# Side-chain changes in a nanobody modeled against an excisionase family protein

The starting design is a 126-residue nanobody (VHH) directed at an excisionase family DNA binding protein from Burkholderiaceae. All structures and binding effects described here come from computed models of the complex, not from measurement.

Target sequence: MTVEEAAKYLFVSRSHIRVLLASGTLLEVLPGNPLGEVEVEVASVQAYRERLDAARRAWLDAQTEDNDPVRSQVLRRPPPDDS

Starting binder sequence: QVQLVESGGGLVQAGGSLRLSCAVSGRTSSAYRKGWFRQAPGKEREFVATIYWISGITLYADSVKGRFTISRDTAKNMVFLQMNSLKIEDTALYYCAVRQWDYDGDDGSLRANFYWGQGTQVTVSS

The two are predicted to dock like this:
């Protein structure tokens, strides 16, 4: 997928995708396009999203042990989703 | 400008070893991975190995896994390729390469570009 597509898929900026590529957290399809275009390896994007989802679930669980009913329209503060 | 100078190529017998070096200079602040490619006569340039500069994560082509090791010296801005158990089919011109984000001057967006050295010849004889 493109940098733009990865940014949309992860709900982050293109600049953040470039940071993740630079760190090796997201992988470029090797060897890389010699024409300068970046193709992000889909499996690495999906793996990163699953790590973010697991971290978000763990963060939400740590916020409360919810034994009290809370109406569905009462929103909790979401975790950061850019790392 | 990014400049790359390879060294360490030569003639070696099959089963032997060589160590390639690449000195990277110039504007490299947005270089995010560096590595090696090779091109045998009559073939397309192929990927050999890469190292992600900050994390140190390494990736290899299947044909060289277990025989070649990429490494770096961040203080000297150098990339190395240790080539062991060399085979005749490893004969090629070996290029150092840098993958770097550059601004597109017209729209201000970033582009990834490859920068290449001149290559160093590795010849493996039987």
């Amino acid at each position: 997928m493109t940098v733009e597509e990865a940014a949309k898929y992860l709900f982050v900026s293109r600049s953040h995708i470039r940071v993740l590529l630079a760190s090796g957290t997201l992988l470029e399809v090797l060897p890389g396009n010699p024409l300068g275009e970046v193709e992000v390896e889909v499996a690495s994007v999906q793996a990163y999203r699953e790590r973010l989802d697991a971290a978000r679930r763990a963060w939400l669980d740590a916020q409360t042990e919810d034994n009290d009913p809370v109406r569905s329209q009462v929103l909790r503060r979401p975790p950061p989703d850019d790392s | 400008q990014v400049q790359l100078v390879e060294s360490g190529g030569g003639l070696v017998q099959a089963g032997g070893s060589l160590r390639l070096s690449c000195a990277v200079s110039g504007r490299t602040s947005s270089a995010y991975r560096k590595g090696w490619f090779r091109q045998a006569p009559g073939k397309e340039r192929e990927f050999v190995a890469t190292i992600y500069w900050i994390s140190g994560i390494t990736l290899y082509a299947d044909s060289v896994k277990g025989r070649f090791t990429i490494s770096r010296d961040t203080a000297k801005n150098m990339v190395f390729l240790q080539m062991n158990s060399l085979k005749i089919e490893d004969t090629a011109l070996y290029y150092c390469a840098v993958r770097q984000w550059d601004y597109d001057g017209d729209d201000g967006s970033l582009r990834a570009n490859f920068y290449w050295g001149q290559g160093t010849q590795v010849t493996v004889s039987s």

Numbering runs sequentially along each chain, not by an antibody scheme. The binder covers a target helix bearing R18, L21 and A22, and the long loop that follows, from G24 to V38. Binder Y32 and R33 in CDR1 and R99 in CDR3 converge on target E28. Framework F37 and F47, with CDR2 T50 and L59, cover target L30 and P31, while CDR3 W101 and L110 lie against the helix.

Each variant changes the binder and is compared with the current lead, initially the starting design.

## R99V and W101M

R99 forms a salt bridge with target E28 and hydrogen-bonds to the backbone of N33 and E37. W101 rests on target R18, L21 and V38. Together, R99V and W101M may make the binder less potent, and the starting design is kept. The model finds no reliable pose. Losing either the charge pair or the aromatic surface could be responsible.

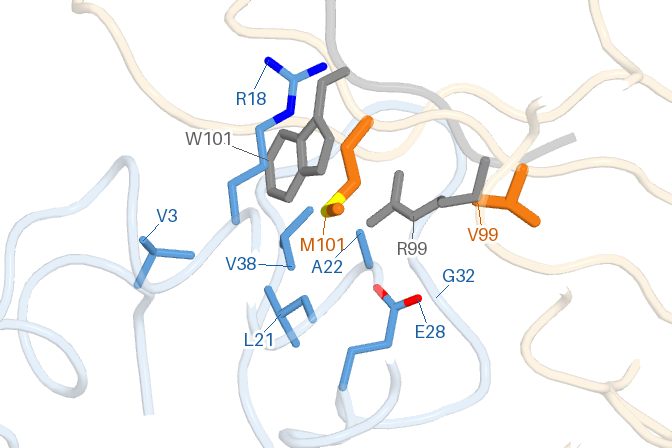
R99V and W101M near target R18, L21, E28 and V38, with old side chains gray, new ones orange and target residues blue. Dashes in these pictures mark polar contacts in a single prediction; a bond that most other predictions lack is treated as absent in the text.

## S109P

S109, in CDR3, has no persistent contact with the target. The modeled complex suggests that S109P tightens binding, and this variant becomes the current lead. Proline makes no steady contact either, so contacts do not explain the gain. Its ring restricts the backbone and may help hold CDR3 in a suitable shape.

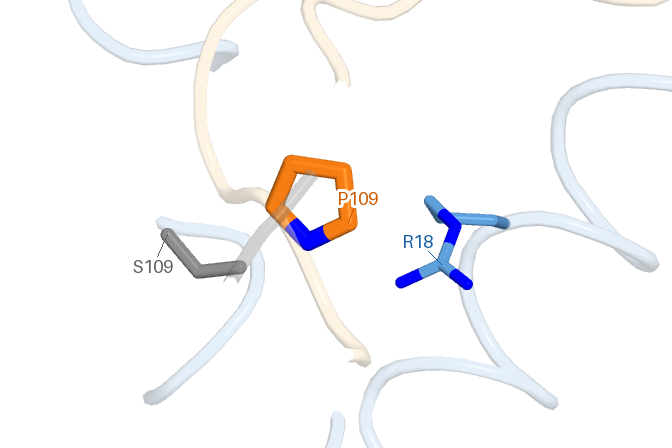
S109P, shown with target R18.

## W101F, Y103A and G108M

W101 lies on target R18, L21 and V38, while Y103 only grazes target R18 and G108 grazes R14. With W101F, Y103A and G108M, the predicted interaction is strengthened, and all three are carried forward. F101 keeps the tryptophan's partners and adds target A22. A103 has no steady contact, and M108 remains marginal at R14. The smaller ring may fit the helix better, but no change is isolated.

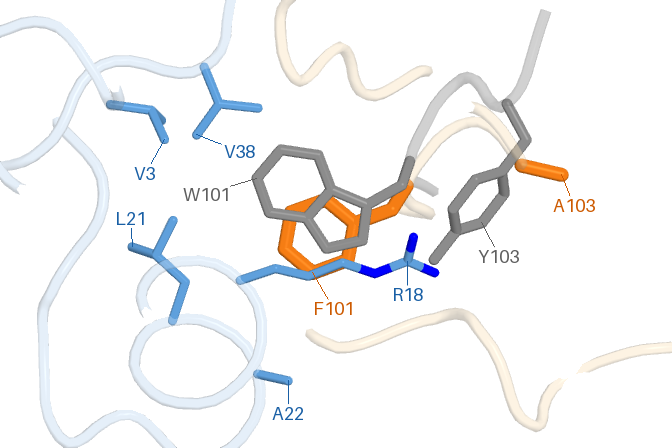
W101F and Y103A near target R18, L21, A22 and V38.

## I54L, D102Y and M108G

I54 in CDR2 sits against target S23, while D102 and M108 brush target R18 and R14, respectively. Combining I54L, D102Y and M108G may leave the binder about equally potent, so the current lead stands. L54 still meets S23, Y102 skims target L35, and the G108 backbone hydrogen-bonds to R14. Binder R99 also gains packing against target E28. These positions seem tolerant, although opposing effects could cancel.

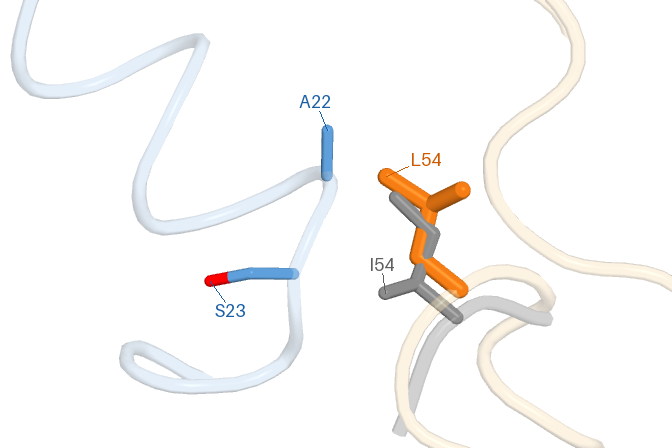
I54L beside target A22 and S23.

## G105D

G105, in CDR3, makes no lasting target contact. The model suggests that G105D leaves binding essentially unchanged, and it is not adopted. The aspartate also stays clear of the target, which probably leaves its charge without a partner.

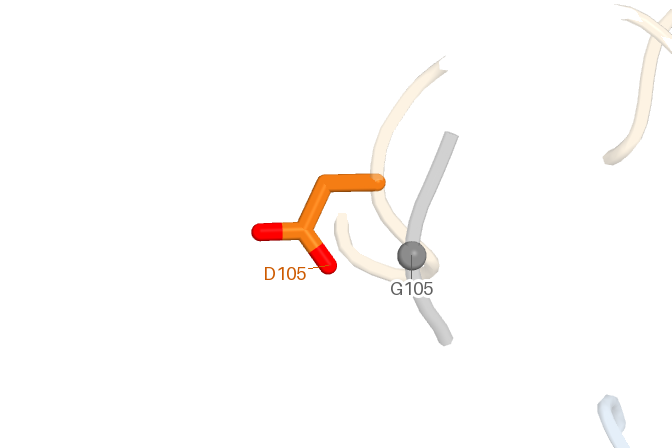
G105D, with no target residue close enough to be drawn.

## N113Y

N113, late in CDR3, lightly touches target P34. In the N113Y variant, the computed interaction is stronger, and the change joins the current lead. The tyrosine settles against target G36, while binder F101 loses contact with target V38. Glycine leaves the backbone exposed, plausibly giving the ring a flat surface to cover.

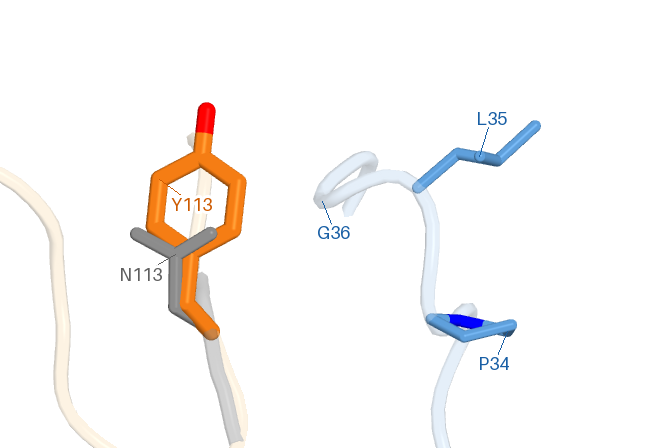
N113Y beside target P34, L35 and G36.

## R99Q

R99 pairs with target E28, lies against G32 and hydrogen-bonds to the N33 backbone. R99Q may render the binder far less potent, and arginine is retained. No dependable pose emerges. Glutamine can donate hydrogen bonds but is shorter and neutral, so the site probably needs arginine's charge, its reach or both.

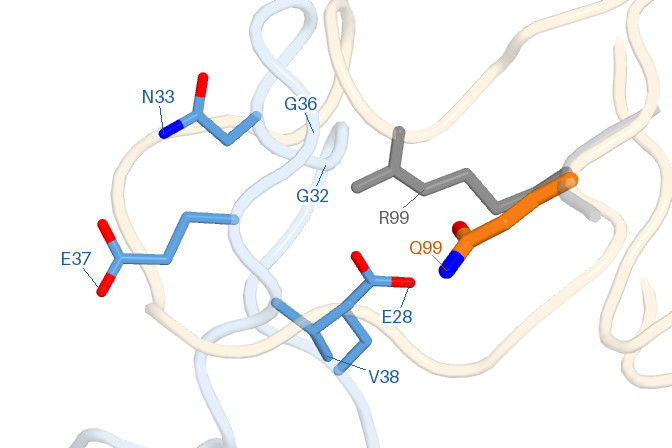
R99Q laid onto the earlier design's pose, near target E28, G32 and N33.

## F101L

F101 covers target R18, L21 and A22. The modeled complex suggests that F101L loosens binding, so phenylalanine stays. Leucine holds R18 and A22 but misses L21. Elsewhere, binder Y32 stops packing against target E28 and binder S55 loses its hydrogen bond to target S23, although the binder D102 backbone gains one to R18. The smaller side chain probably underfills the site and lets its neighbors shift.

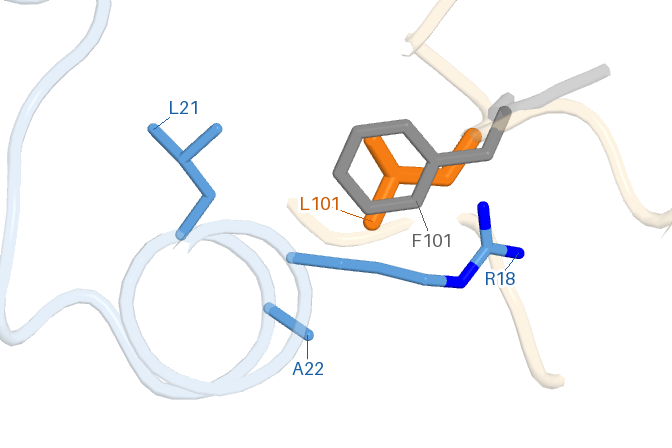
F101L against target R18, L21 and A22.

## Y32F, Y52F and I54W

Y32 contacts target A22 and E28 and hydrogen-bonds to the latter. Y52 lies on target G24 and L27 and bonds to the E28 backbone, while I54 grazes A22. With Y32F, Y52F and I54W, the predicted interaction is weakened, and none is kept. F32 keeps its packing, F52 retains only L27, and W54 remains peripheral. Removing the hydroxyls eliminates these hydrogen bonds to E28, a likely cause, though the changes are not tested separately.

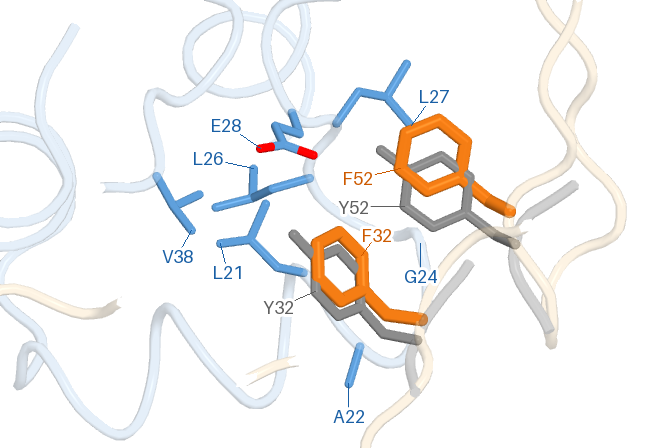
Y32F and Y52F near target A22, G24, L27 and E28.

## R99Y

R99 links the target E28 carboxylate with the loop at G32 and N33. R99Y is predicted to make the binder much less potent, leaving the current lead in place. The variant has no convincing pose. As with glutamine, a neutral hydrogen-bond donor seems unable to replace the salt bridge, even when it brings a large ring.

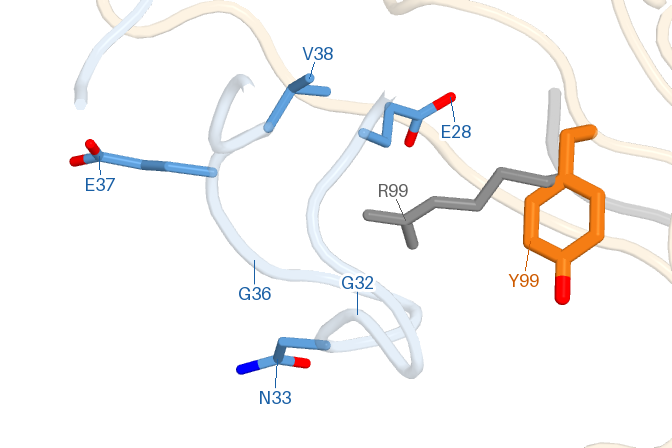
R99Y near target E28, G32 and N33.

## M108Y

In the current lead's model, M108 now rests on target E4 and R14. Modeling suggests that M108Y does not appreciably change binding, and methionine stays. Tyrosine contacts R14 and hydrogen-bonds to the target backbone at R14 and S15, but no longer covers E4. At this probably exposed edge, the new bonds may merely replace bonds to water.

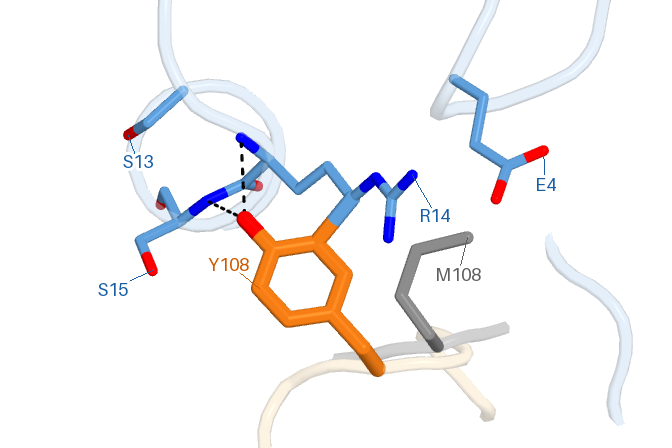
M108Y near target E4, R14 and S15.

## Y32K, S55W and Y113R

Y32 engages target A22 and E28, S55 hydrogen-bonds to the target S23 backbone, and Y113 covers target G36. In the variant with Y32K, S55W and Y113R, the computed interaction is greatly weakened, and the set is dropped. No pose is predicted with confidence. Each change disturbs a different part of the interface, so their shares are unknown.

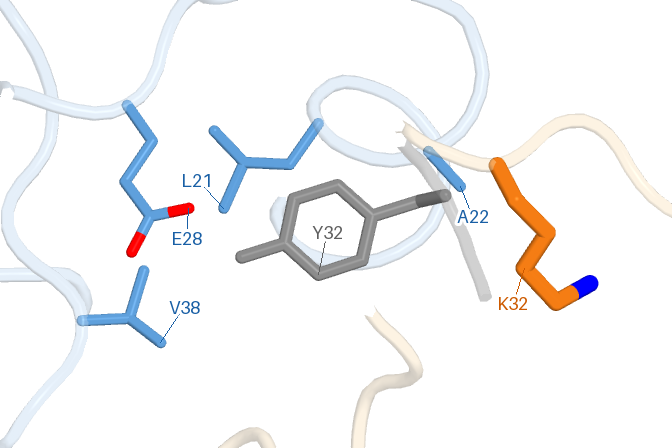
Y32K near target L21, A22, E28 and V38.

## Y32R and F101W

Y32 spans target A22 and E28, and F101 sits on target R18, L21 and A22. Y32R with F101W may render the binder far less potent, and neither is adopted. The binder's placement becomes uncertain. Because tryptophan at 101 allows a pose in the starting design, suspicion falls more on R32, which could crowd positive charge near binder R33 and R99.

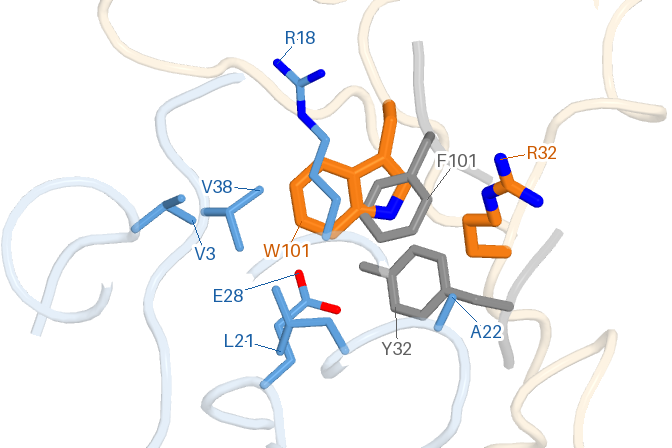
Y32R and F101W near target R18, L21, A22 and E28.

## F101Y and M108Y

F101 contacts target R18, L21 and A22, and M108 contacts target E4 and R14. The modeled complex suggests that F101Y with M108Y loosens binding sharply, so the current lead is unchanged. Y101 touches R18 and hydrogen-bonds to its backbone but leaves L21 and A22. Y108 keeps E4 and R14, and binder D106 gains a salt bridge with R18. Since M108Y alone is about neutral, F101Y is the likelier cause, its hydroxyl perhaps displacing the ring from a nonpolar patch.

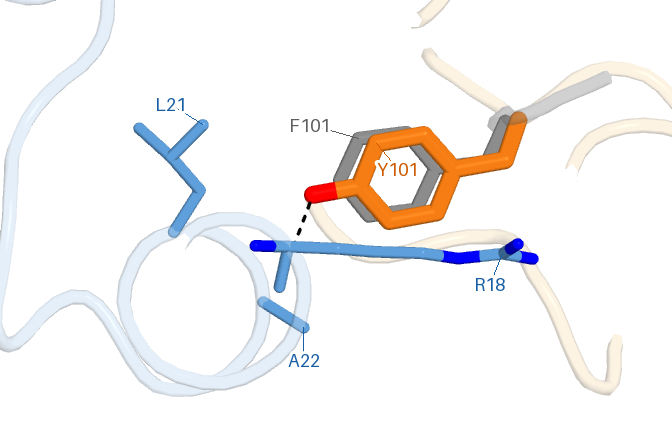
F101Y beside target R18, L21 and A22.

## S55N and L110F

S55 hydrogen-bonds to the target S23 backbone. L110 touches target V3 and R18 and shares a backbone hydrogen bond with V38. With S55N and L110F, the predicted interaction is strengthened, and both enter the current lead. N55 lies against target S23 and G24 and bonds to the backbone of each. F110 reaches target V3, I17, R18, L21 and V38. An amide suits exposed backbone at a helix end, and a ring suits a hydrophobic pocket, so either or both may contribute.

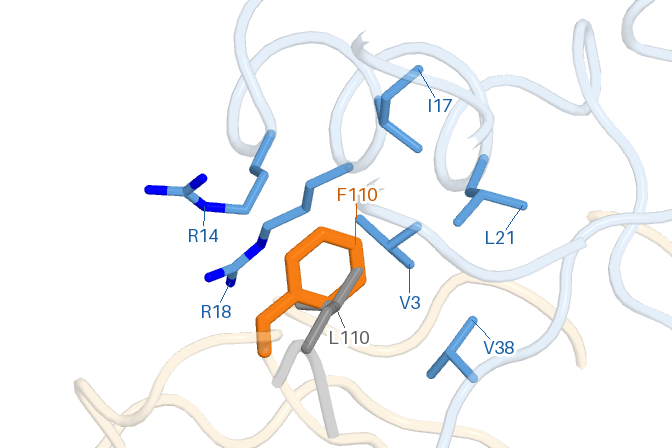
L110F among target V3, I17, R18, L21 and V38.

## Y32H, F101T and F114S

Y32 meets target A22 and E28, F101 now rests on target R18 and A22, and CDR3 F114 lies on target G32. Together, Y32H, F101T and F114S may make the binder much less potent, and they are discarded. The model cannot place the binder reliably. All three become smaller and more polar, so a broad loss of packing is plausible.

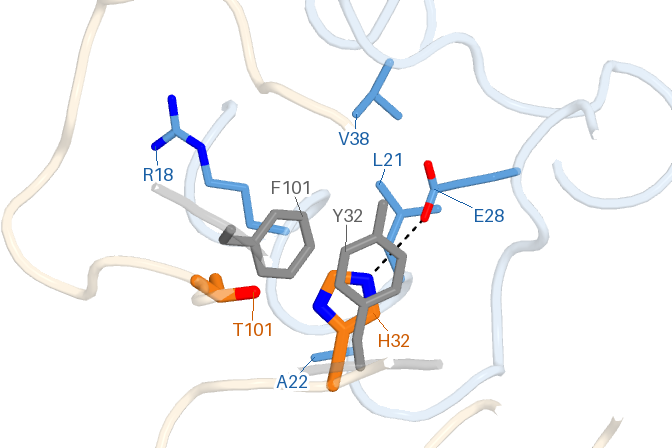
Y32H and F101T near target R18, A22 and E28.

## L59V, P109G and F110L

L59 contacts target L30, P109 brushes target E4, and F110 fills the pocket around target I17, L21 and V38. The model suggests that L59V, P109G and F110L together loosen binding, and the current lead is retained. V59 still meets L30 and G109 grazes target R18, while L110 reaches only target V3 and R14. The vacated pocket and a more flexible CDR3 are both possible causes.

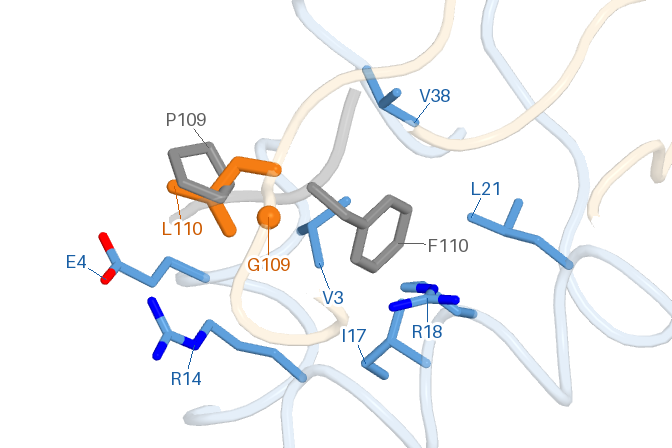
P109G and F110L near target V3, R14, I17, L21 and V38.

## R33N, N55R and R99L

R33 and R99 form salt bridges with target E28 and hydrogen-bond to the target loop backbone, R33 at P31 and R99 at N33 and E37. N55 bonds to target S23 and G24. With R33N, N55R and R99L, the computed interaction is severely weakened, and none is carried forward. No credible pose remains. Given the other results at 99, R99L could suffice, so the effects of R33N and N55R are unresolved.

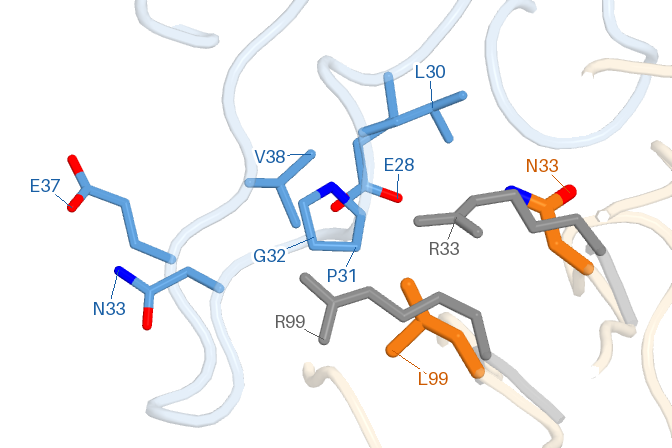
R33N and R99L laid onto the earlier design's pose, near target E28, P31, N33 and E37.

## The final design

The best design overall carries S55N, W101F, Y103A, G108M, S109P, L110F and N113Y. It is predicted to bind far better than the starting design, with a confidently modeled interface.

Final binder sequence: QVQLVESGGGLVQAGGSLRLSCAVSGRTSSAYRKGWFRQAPGKEREFVATIYWINGITLYADSVKGRFTISRDTAKNMVFLQMNSLKIEDTALYYCAVRQFDADGDDMPFRAYFYWGQGTQVTVSS

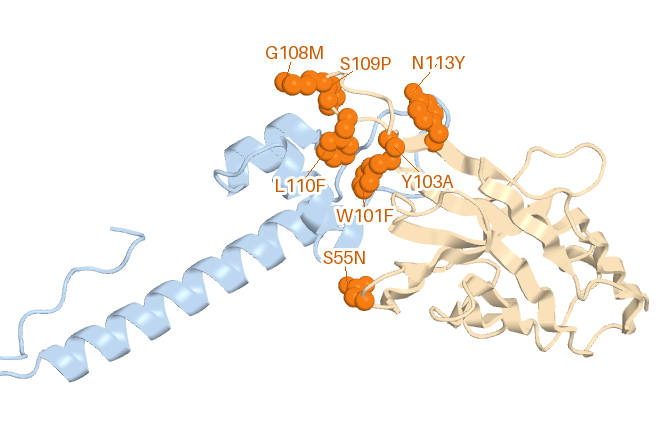
The final complex, with the target pale blue, the binder pale orange and side chains that differ from the start as orange spheres.

## What the target asks of a binder

The predictions favor a charged and polar network around target E28: salt bridges from binder R33 and R99, and hydroxyl groups from Y32 and Y52. The evidence is clearest for R99, as every replacement loses a reliable pose. The others change only in combinations.

On the target helix, the models favor nonpolar rings, with binder F101 over R18 and A22 and F110 in the pocket lined by V3, I17, L21 and V38. Along the target loop, they favor binder Y113 over L35 and G36 and the N55 amide at S23 and G24, though N55 is only tested alongside F110. Binder F37, F47, T50 and L59 cover target L30 and P31, and proline at 109 appears to help indirectly.

The predictions argue against removing the arginine at 99, replacing the tyrosines at E28, or putting smaller or hydroxyl-bearing side chains at 101. Positions 105 and 108 appear tolerant, and added hydrogen bonds at 108 bring no clear predicted gain.